Designing a minibinder for thiol-disulphide oxidoreductase DCC

The target is the thiol-disulphide oxidoreductase DCC from Alphaproteobacteria, possibly one domain of the full protein. Its binding site is a largely helical surface, rich in aromatic and aliphatic side chains, with a few charged ones among them.

Target sequence: MIQIYYDGKCGLCSKEIQHYKHIAPAGIFAWHDVATDPSPLMPLGVAQADALRRLHAKDSQDKMHIGVDAFIVIWRHLPRWHLLATFISIPGIRHVTNFAYARFADYRFKRLPHCQLS

Starting minibinder, 90 residues: SEEELKKQYEELKRNHPEVAKYFKSVEQYINLQKIARELGAYLKENEDATFEEAWEEFEKLFEKYSEKFSEKLKEYITRSFRMLLIFLFQ

Predicted structure:
């Protein structure tokens, strides 16, 4: 089962994750709102601030994926969204996507007070 | 380099045939890479760009580099970049 660690208190992030939860096949994902309850992060050694700054996904092989890679893990299992995951896999596209995502994630993280808690 | 891009195109055909089927030549792949690189440079230099400004920049780059794209490739690239920019700006 794939473990998803997301910021449930971020309005835009929460809406996006709720859409994915709604369309995802049952039994594939376990969804953890780590803004509300950070206890699932303790065994992972991941600080709450890091998990609020960027999406974390632990795949079925226990490998951790962060940021865009974590979204790709989700999208590969979703109708229509798997096309985006495949497109981002193209070299160059992946580089632009990673840069832009990191830039927007840092911007959002600085502006949300709950993201600055430990 | 052109040789590195040709190698990437061959890898795409092996690893992602569902995407590779949209490209009729390595030149189309190279032109997509130019769009991606130049859009990335725009976003790097314009940190405050809105979605609309980023989309307009994509459209300019698409017009510049898409002359030799088939209609199916044009639709795929346009839809894919729109989904990507929506994701990045939400």
């Amino acid at each position: 089962m794939i473990q998803i660690y997301y910021d449930g208190k971020c309005g835009l992030c929460s809406k996006e994750i709720q859409h994915y939860k709604h369309i995802a096949p049952a039994g594939i994902f376990a969804w953890h709102d780590v803004a509300t309850d950070p206890s699932p992060l303790m065994p992972l050694g991941v600080a709450q601030a890091d998990a609020l700054r960027r999406l974390h996904a632990k795949d079925s092989q226990d490998k951790m994926h962060i940021g865009v890679d974590a979204f790709i893990v989700i999208w590969r299992h979703l109708p229509r969204w798997h096309l985006l995951a495949t497109f981002i896999s193209i070299p160059g596209i992946r580089h632009v996507t990673n840069f832009a995502y990191a830039r927007f994630a840092d911007y959002r993280f600085k502006r949300l007070p709950h993201c600055q808690l430990s | 380099s052109e040789e590195e891009l040709k190698k990437q195109y061959e890898e795409l055909k092996r690893n992602h045939p569902e995407v590779a089927k949209y490209f009729k030549s390595v030149e189309q792949y190279i032109n997509l890479q130019k769009i991606a690189r130049e859009l990335g440079a725009y976003l790097k230099e314009n940190e405050d760009a809105t979605f609309e400004e980023a989309w307009e920049e994509f459209e300019k780059l698409f017009e510049k580099y898409s002359e030799k794209f088939s209609e199916k490739l044009k639709e795929y690239i346009t839809r894919s970049f729109r989904m990507l920019l929506i994701f990045l700006f939400q």

All structures and outcomes here are computer predictions, not measurements. Each mutant is built from the best design so far and compared with it. Replacements are always in the binder.

1. What do E47F and Q90A do together? The binder's E47 forms a salt bridge and a backbone hydrogen bond with target R103, while Q90 only grazes target L12 and E16. The pair is predicted to be neutral and is not kept. F47 lies against target R103 and Y107, and A90 makes a backbone hydrogen bond with target R108. These contacts may offset the lost salt bridge.

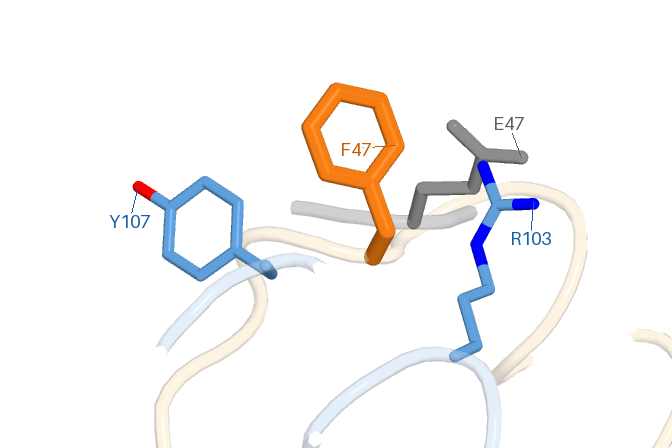
E47F beside target R103 and Y107, with the old side chain gray, the new one orange and target residues blue. Throughout, dashed lines are the polar contacts of just the one model drawn; a bond that most other predictions lack is treated as absent in the text.

2. How does V19A fare? V19, in the binder's second helix, rests on target T86 and I90. Predicted affinity is higher, and this becomes the best design so far. A19 touches only I90, which binder F23 now also reaches, while binder Y29 leaves I90 and Q8 eases off target P91. The benefit may come from this resettling of neighbours.

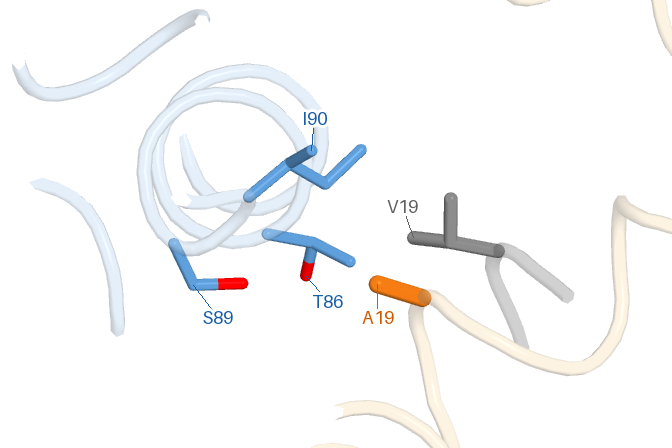
V19A with target T86, S89 and I90.

3. What happens with F23E and F87L? The binder's loop residue F23 covers target I90, and its F87, in the fifth helix, sits among target E16, F71, W75 and Y101. The result is a large predicted loss, with no reliable binding arrangement, so both are dropped. A charge beside I90 or a smaller side chain in the aromatic pocket could each be responsible.

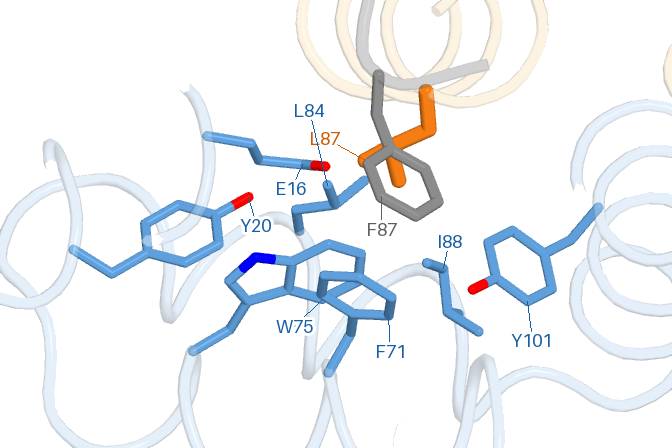
F87L laid onto the earlier pose, among target E16, F71, W75 and Y101.

4. What is the effect of Q33H? Q33, in the binder's third helix, hydrogen-bonds to the backbone of target G92. The mutant is predicted to bind far worse and is discarded. It yields no convincing complex, perhaps because the shorter, stiffer histidine cannot reach that backbone at a suitable angle.

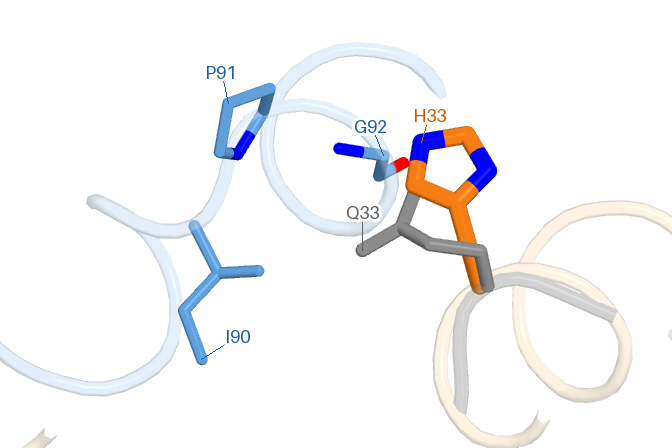
Q33H laid onto the earlier pose, near target I90, P91 and G92.

5. What about F89W? F89, near the end of the binder's fifth helix, leans on target F104. The replacement is predicted to be tolerated, with no advantage, so phenylalanine stays. W89 meets the same F104, suggesting that the larger ring finds little more to cover.

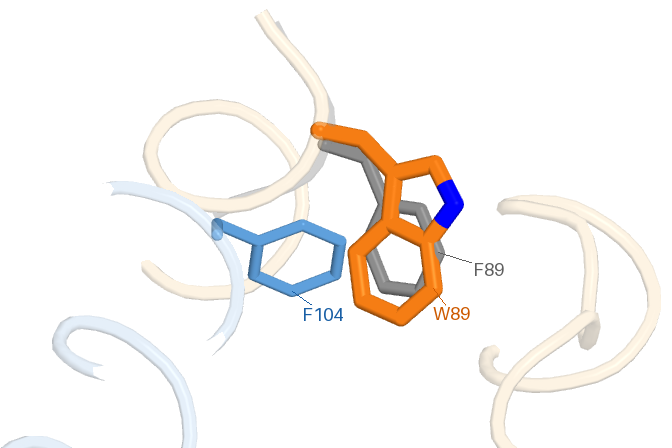
F89W against target F104.

6. How does F87W compare? The binder's F87 occupies the pocket formed by target E16, F71, W75 and Y101. This is a predicted gain and is carried forward. W87 keeps the aromatic partners, adds target W81 and hydrogen-bonds to E16, as binder Q90 now does too. Tryptophan probably suits the pocket because it offers both a broad ring and an NH for the acidic side chain.

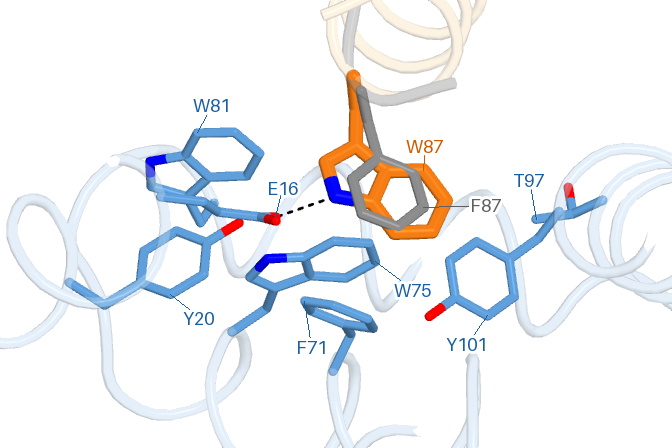
F87W among target E16, F71, W75, W81 and Y101.

7. What follows from A36R? A36, in the binder's third helix, just brushes target G92, I93 and V96. The replacement is predicted to be highly damaging and is rejected. R36 presses on those same residues, but binder Q33 loses its hydrogen bond to G92, and binder W87 trades target W81 for V68. A long, charged side chain seems to crowd this nonpolar spot and disturb contacts elsewhere.

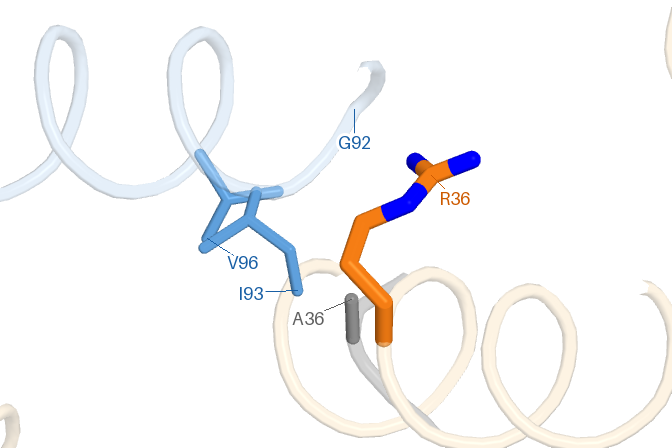
A36R beside target G92, I93 and V96.

8. What do L39F and S80H do as a pair? The binder's L39, in the third helix, has no consistent target partner, and S80, in the fifth, touches target F87. The mutant is predicted to bind better, and both replacements are kept. F39 reaches target V96, while H80 spans target L83 and F87. Binder L32 also gains target I90, A36 settles on target G92, and L43 forms a backbone hydrogen bond with target R103. The rings plausibly cover more hydrophobic surface, though neither can be credited alone.

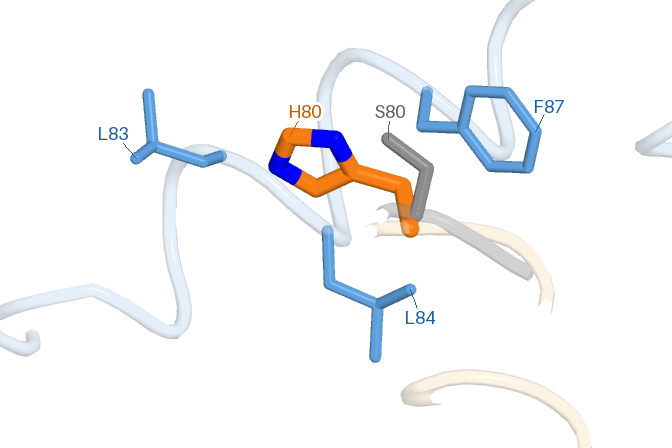
S80H with target L83, L84 and F87.

9. How does W87F fare in this setting? The binder's W87 hydrogen-bonds to target E16 and nestles against F71, W75, W81 and Y101. Predicted affinity is lower, so tryptophan stays. Phenylalanine still fits the pocket but gives up the hydrogen bond and W81, and binder L43 loses its bond to target R103. This supports the idea that tryptophan's size and NH are useful here.

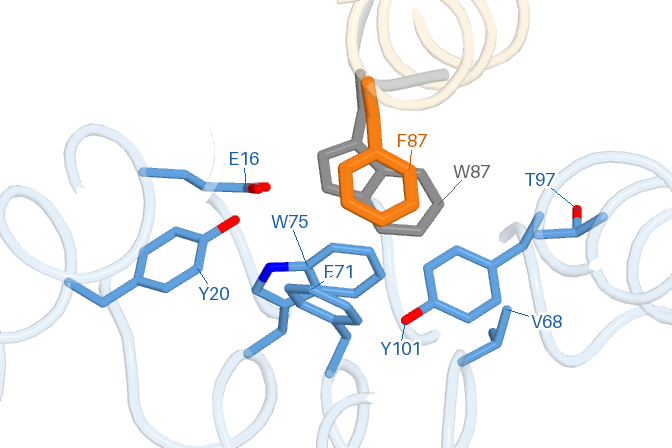
W87F among target E16, F71, W75 and Y101.

10. What does Q8T do? Q8, in the binder's first helix, makes only glancing contact with target P91. Predicted affinity is about the same, and the replacement is not adopted. T8 sits more firmly on P91 and binder E18 hydrogen-bonds to target T86, but these peripheral contacts appear to add little.

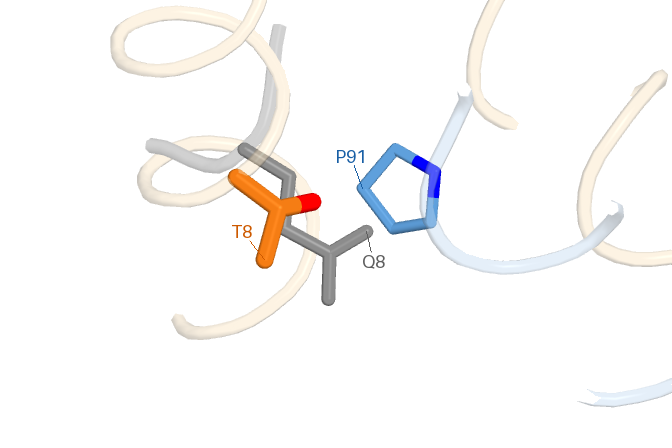
Q8T next to target P91.

11. What comes of L32N with Q33E? The binder's L32 lies on target I90 and I93, and Q33 bonds to the backbone of target G92. The pair is predicted to be neutral, leaving the best design so far unchanged. N32 hardly reaches the isoleucines, but binder A36 picks up I93, and E33 retains the hydrogen bond. Glutamate has the reach of glutamine, which may explain why it serves where histidine does not.

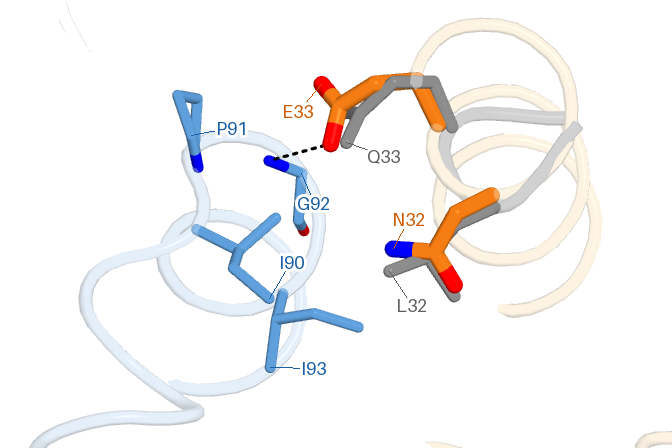
L32N and Q33E near target I90, P91, G92 and I93.

12. What is the effect of L88V? L88, in the binder's fifth helix, fits against target A100, Y101 and F104. The replacement is predicted to be strongly deleterious and is dropped. No dependable complex emerges. Valine is shorter and less favourable in a helix, so it may leave this hydrophobic recess poorly filled.

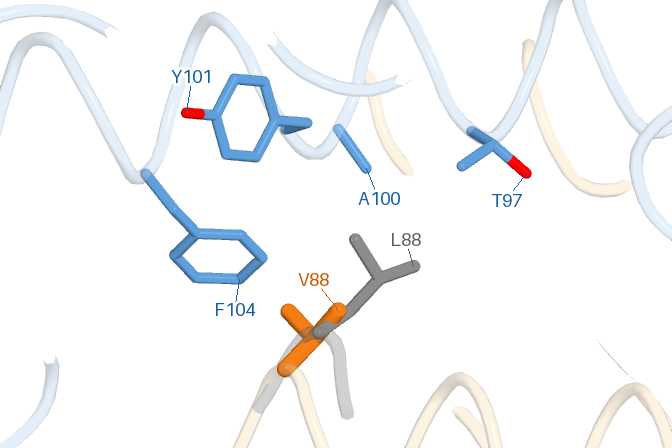
L88V laid onto the earlier pose, near target A100, Y101 and F104.

13. How does Y76T fare? Y76, also in the binder's fifth helix, lies against target F87. Predicted affinity is much lower, and tyrosine is retained. T76 still touches F87, but the binder shifts. Its Y22 and I77 move onto F87, and Y22 bonds to the backbone of target L83, while its L12 and A19 leave target I90 and its H16 leaves target S89. The tyrosine ring probably helps hold the binder in position.

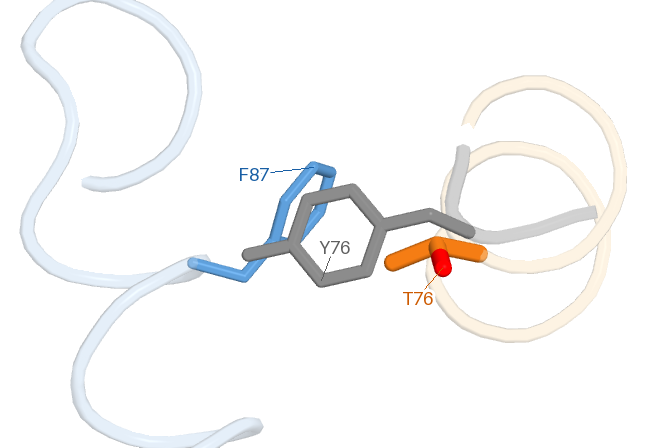
Y76T beside target F87, with the old binder laid onto the new pose.

14. What happens with L88R? The binder's L88 has target A100, Y101 and F104 as its partners. The mutant is predicted to bind far worse and is set aside, with no trustworthy placement on the target. Arginine likely pushes both excess length and a charge into a nonpolar space.

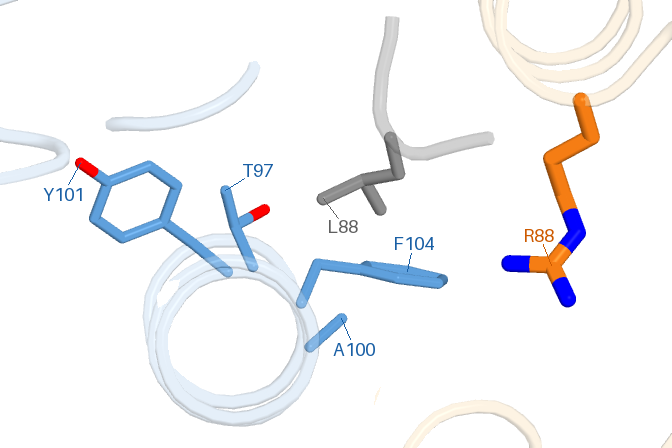
L88R laid onto the earlier pose, near target A100, Y101 and F104.

15. What about Y76V? The binder's Y76 presents its ring to target F87. This is a large predicted loss and is not kept. The binder's placement becomes uncertain. Valine is hydrophobic but shaped like threonine, so a small branched side chain seems a poor substitute for the ring, whatever its polarity.

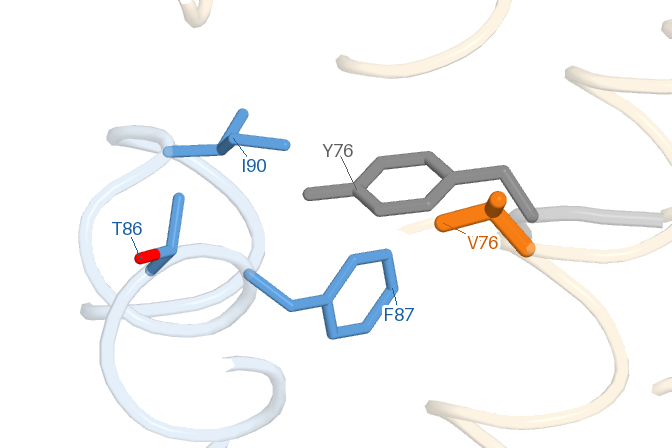
Y76V laid onto the earlier pose, near target T86, F87 and I90.

16. What do L43Y and W87L do together? The binder's L43 has a backbone hydrogen bond with target R103, and W87 fills the aromatic pocket and bonds to target E16. The pair is predicted to be severely damaging and is rejected. No credible complex forms. Leucine lacks both the ring and the NH of tryptophan, making it a likely cause, but as in mutant 3 the other replacement may share the blame.

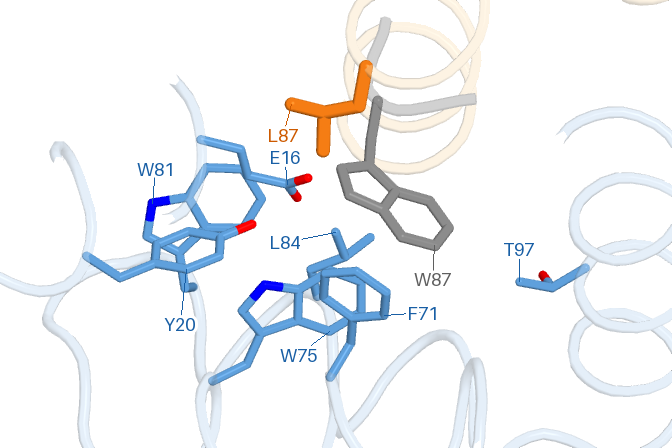
W87L laid onto the earlier pose, among target E16, F71, W75 and W81.

17. How does A19L compare? The binder's A19 touches target I90. The replacement is predicted to be tolerated without benefit, so alanine stays. L19 reaches target T86 as well as I90, but binder L12 and F23 lose I90 and H16 loses target S89. The exchange appears to even out, and it shows that small size alone cannot explain alanine's predicted advantage over valine.

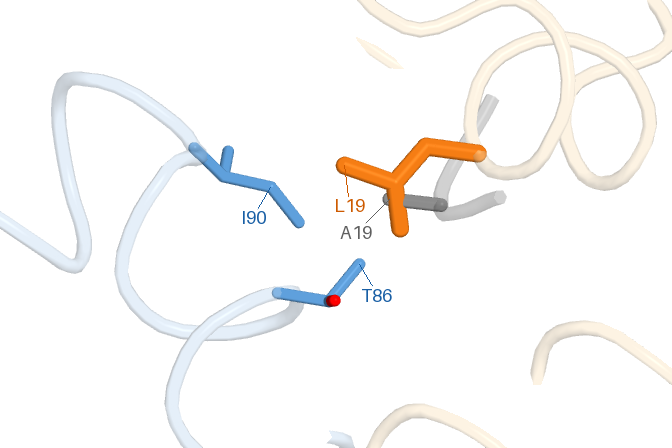
A19L with target T86 and I90.

18. What does L88M do? The binder's L88 is wedged against target A100, Y101 and F104. Predicted affinity falls sharply, and leucine is kept. Again no reliable complex is found. Methionine is hydrophobic and similar in size, so together with valine and arginine it suggests that leucine's particular branched shape matters.

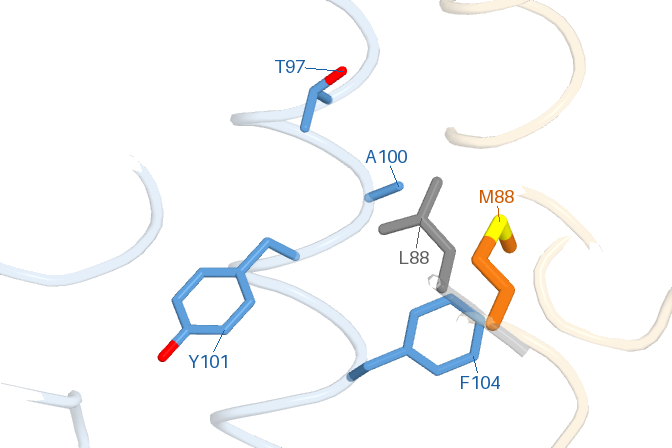
L88M laid onto the earlier pose, near target A100, Y101 and F104.

19. What follows from Q33M with F81M? The binder's Q33 bonds to the backbone of target G92, and F81 lies on target F87 and I93. The mutant is predicted to bind much worse, lacks a well-defined position on the target, and is discarded. Methionine can supply neither glutamine's hydrogen bond nor phenylalanine's flat ring, and either loss could be the cause.

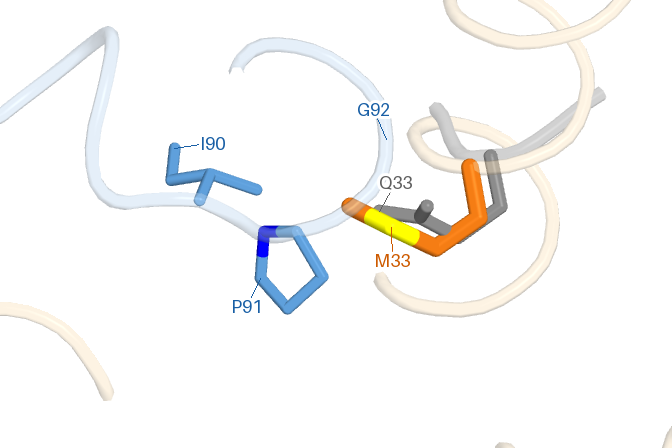
Q33M laid onto the earlier pose, near target I90, P91 and G92.

The best design overall is mutant 8, which carries V19A, L39F, S80H and F87W. It is predicted to bind far better than the starting design, and its modelled interface is well defined.

Final sequence: SEEELKKQYEELKRNHPEAAKYFKSVEQYINLQKIAREFGAYLKENEDATFEEAWEEFEKLFEKYSEKFSEKLKEYITRHFRMLLIWLFQ

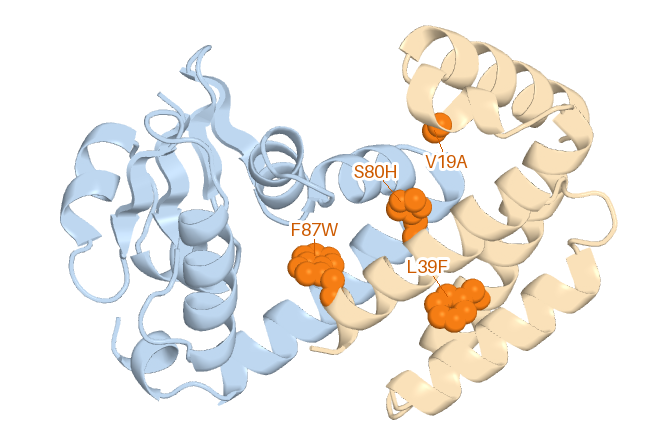
The final complex, with the target pale blue, the binder pale orange and side chains that differ from the start as orange spheres.

For this target, the predictions favor an interface anchored by the binder's fifth helix. Position 87 does best with tryptophan, which fills the pocket of target F71, W75, W81 and Y101 and bonds to E16. Position 88 calls for leucine against target A100, Y101 and F104, and position 76 for tyrosine against target F87. Binder F81, M83 and L84 extend this hydrophobic face, although their individual contributions are untested.

In the third helix, the predictions favor glutamine or possibly glutamate at 33, reaching the backbone of target G92, and alanine over arginine at 36. F39 on target V96 and H80 on target L83 and F87 are favored as a pair. Near target I90, alanine or leucine suits position 19, while positions 8, 32, 47, 89 and 90 appear to allow some variation.

The changes to avoid, by these predictions, are valine, methionine or arginine at 88, small branched residues at 76, histidine at 33 and arginine at 36. Leucine at 87 is also suspect, though it appears only alongside other replacements. New contacts alone do not ensure a predicted gain, especially when they displace existing ones.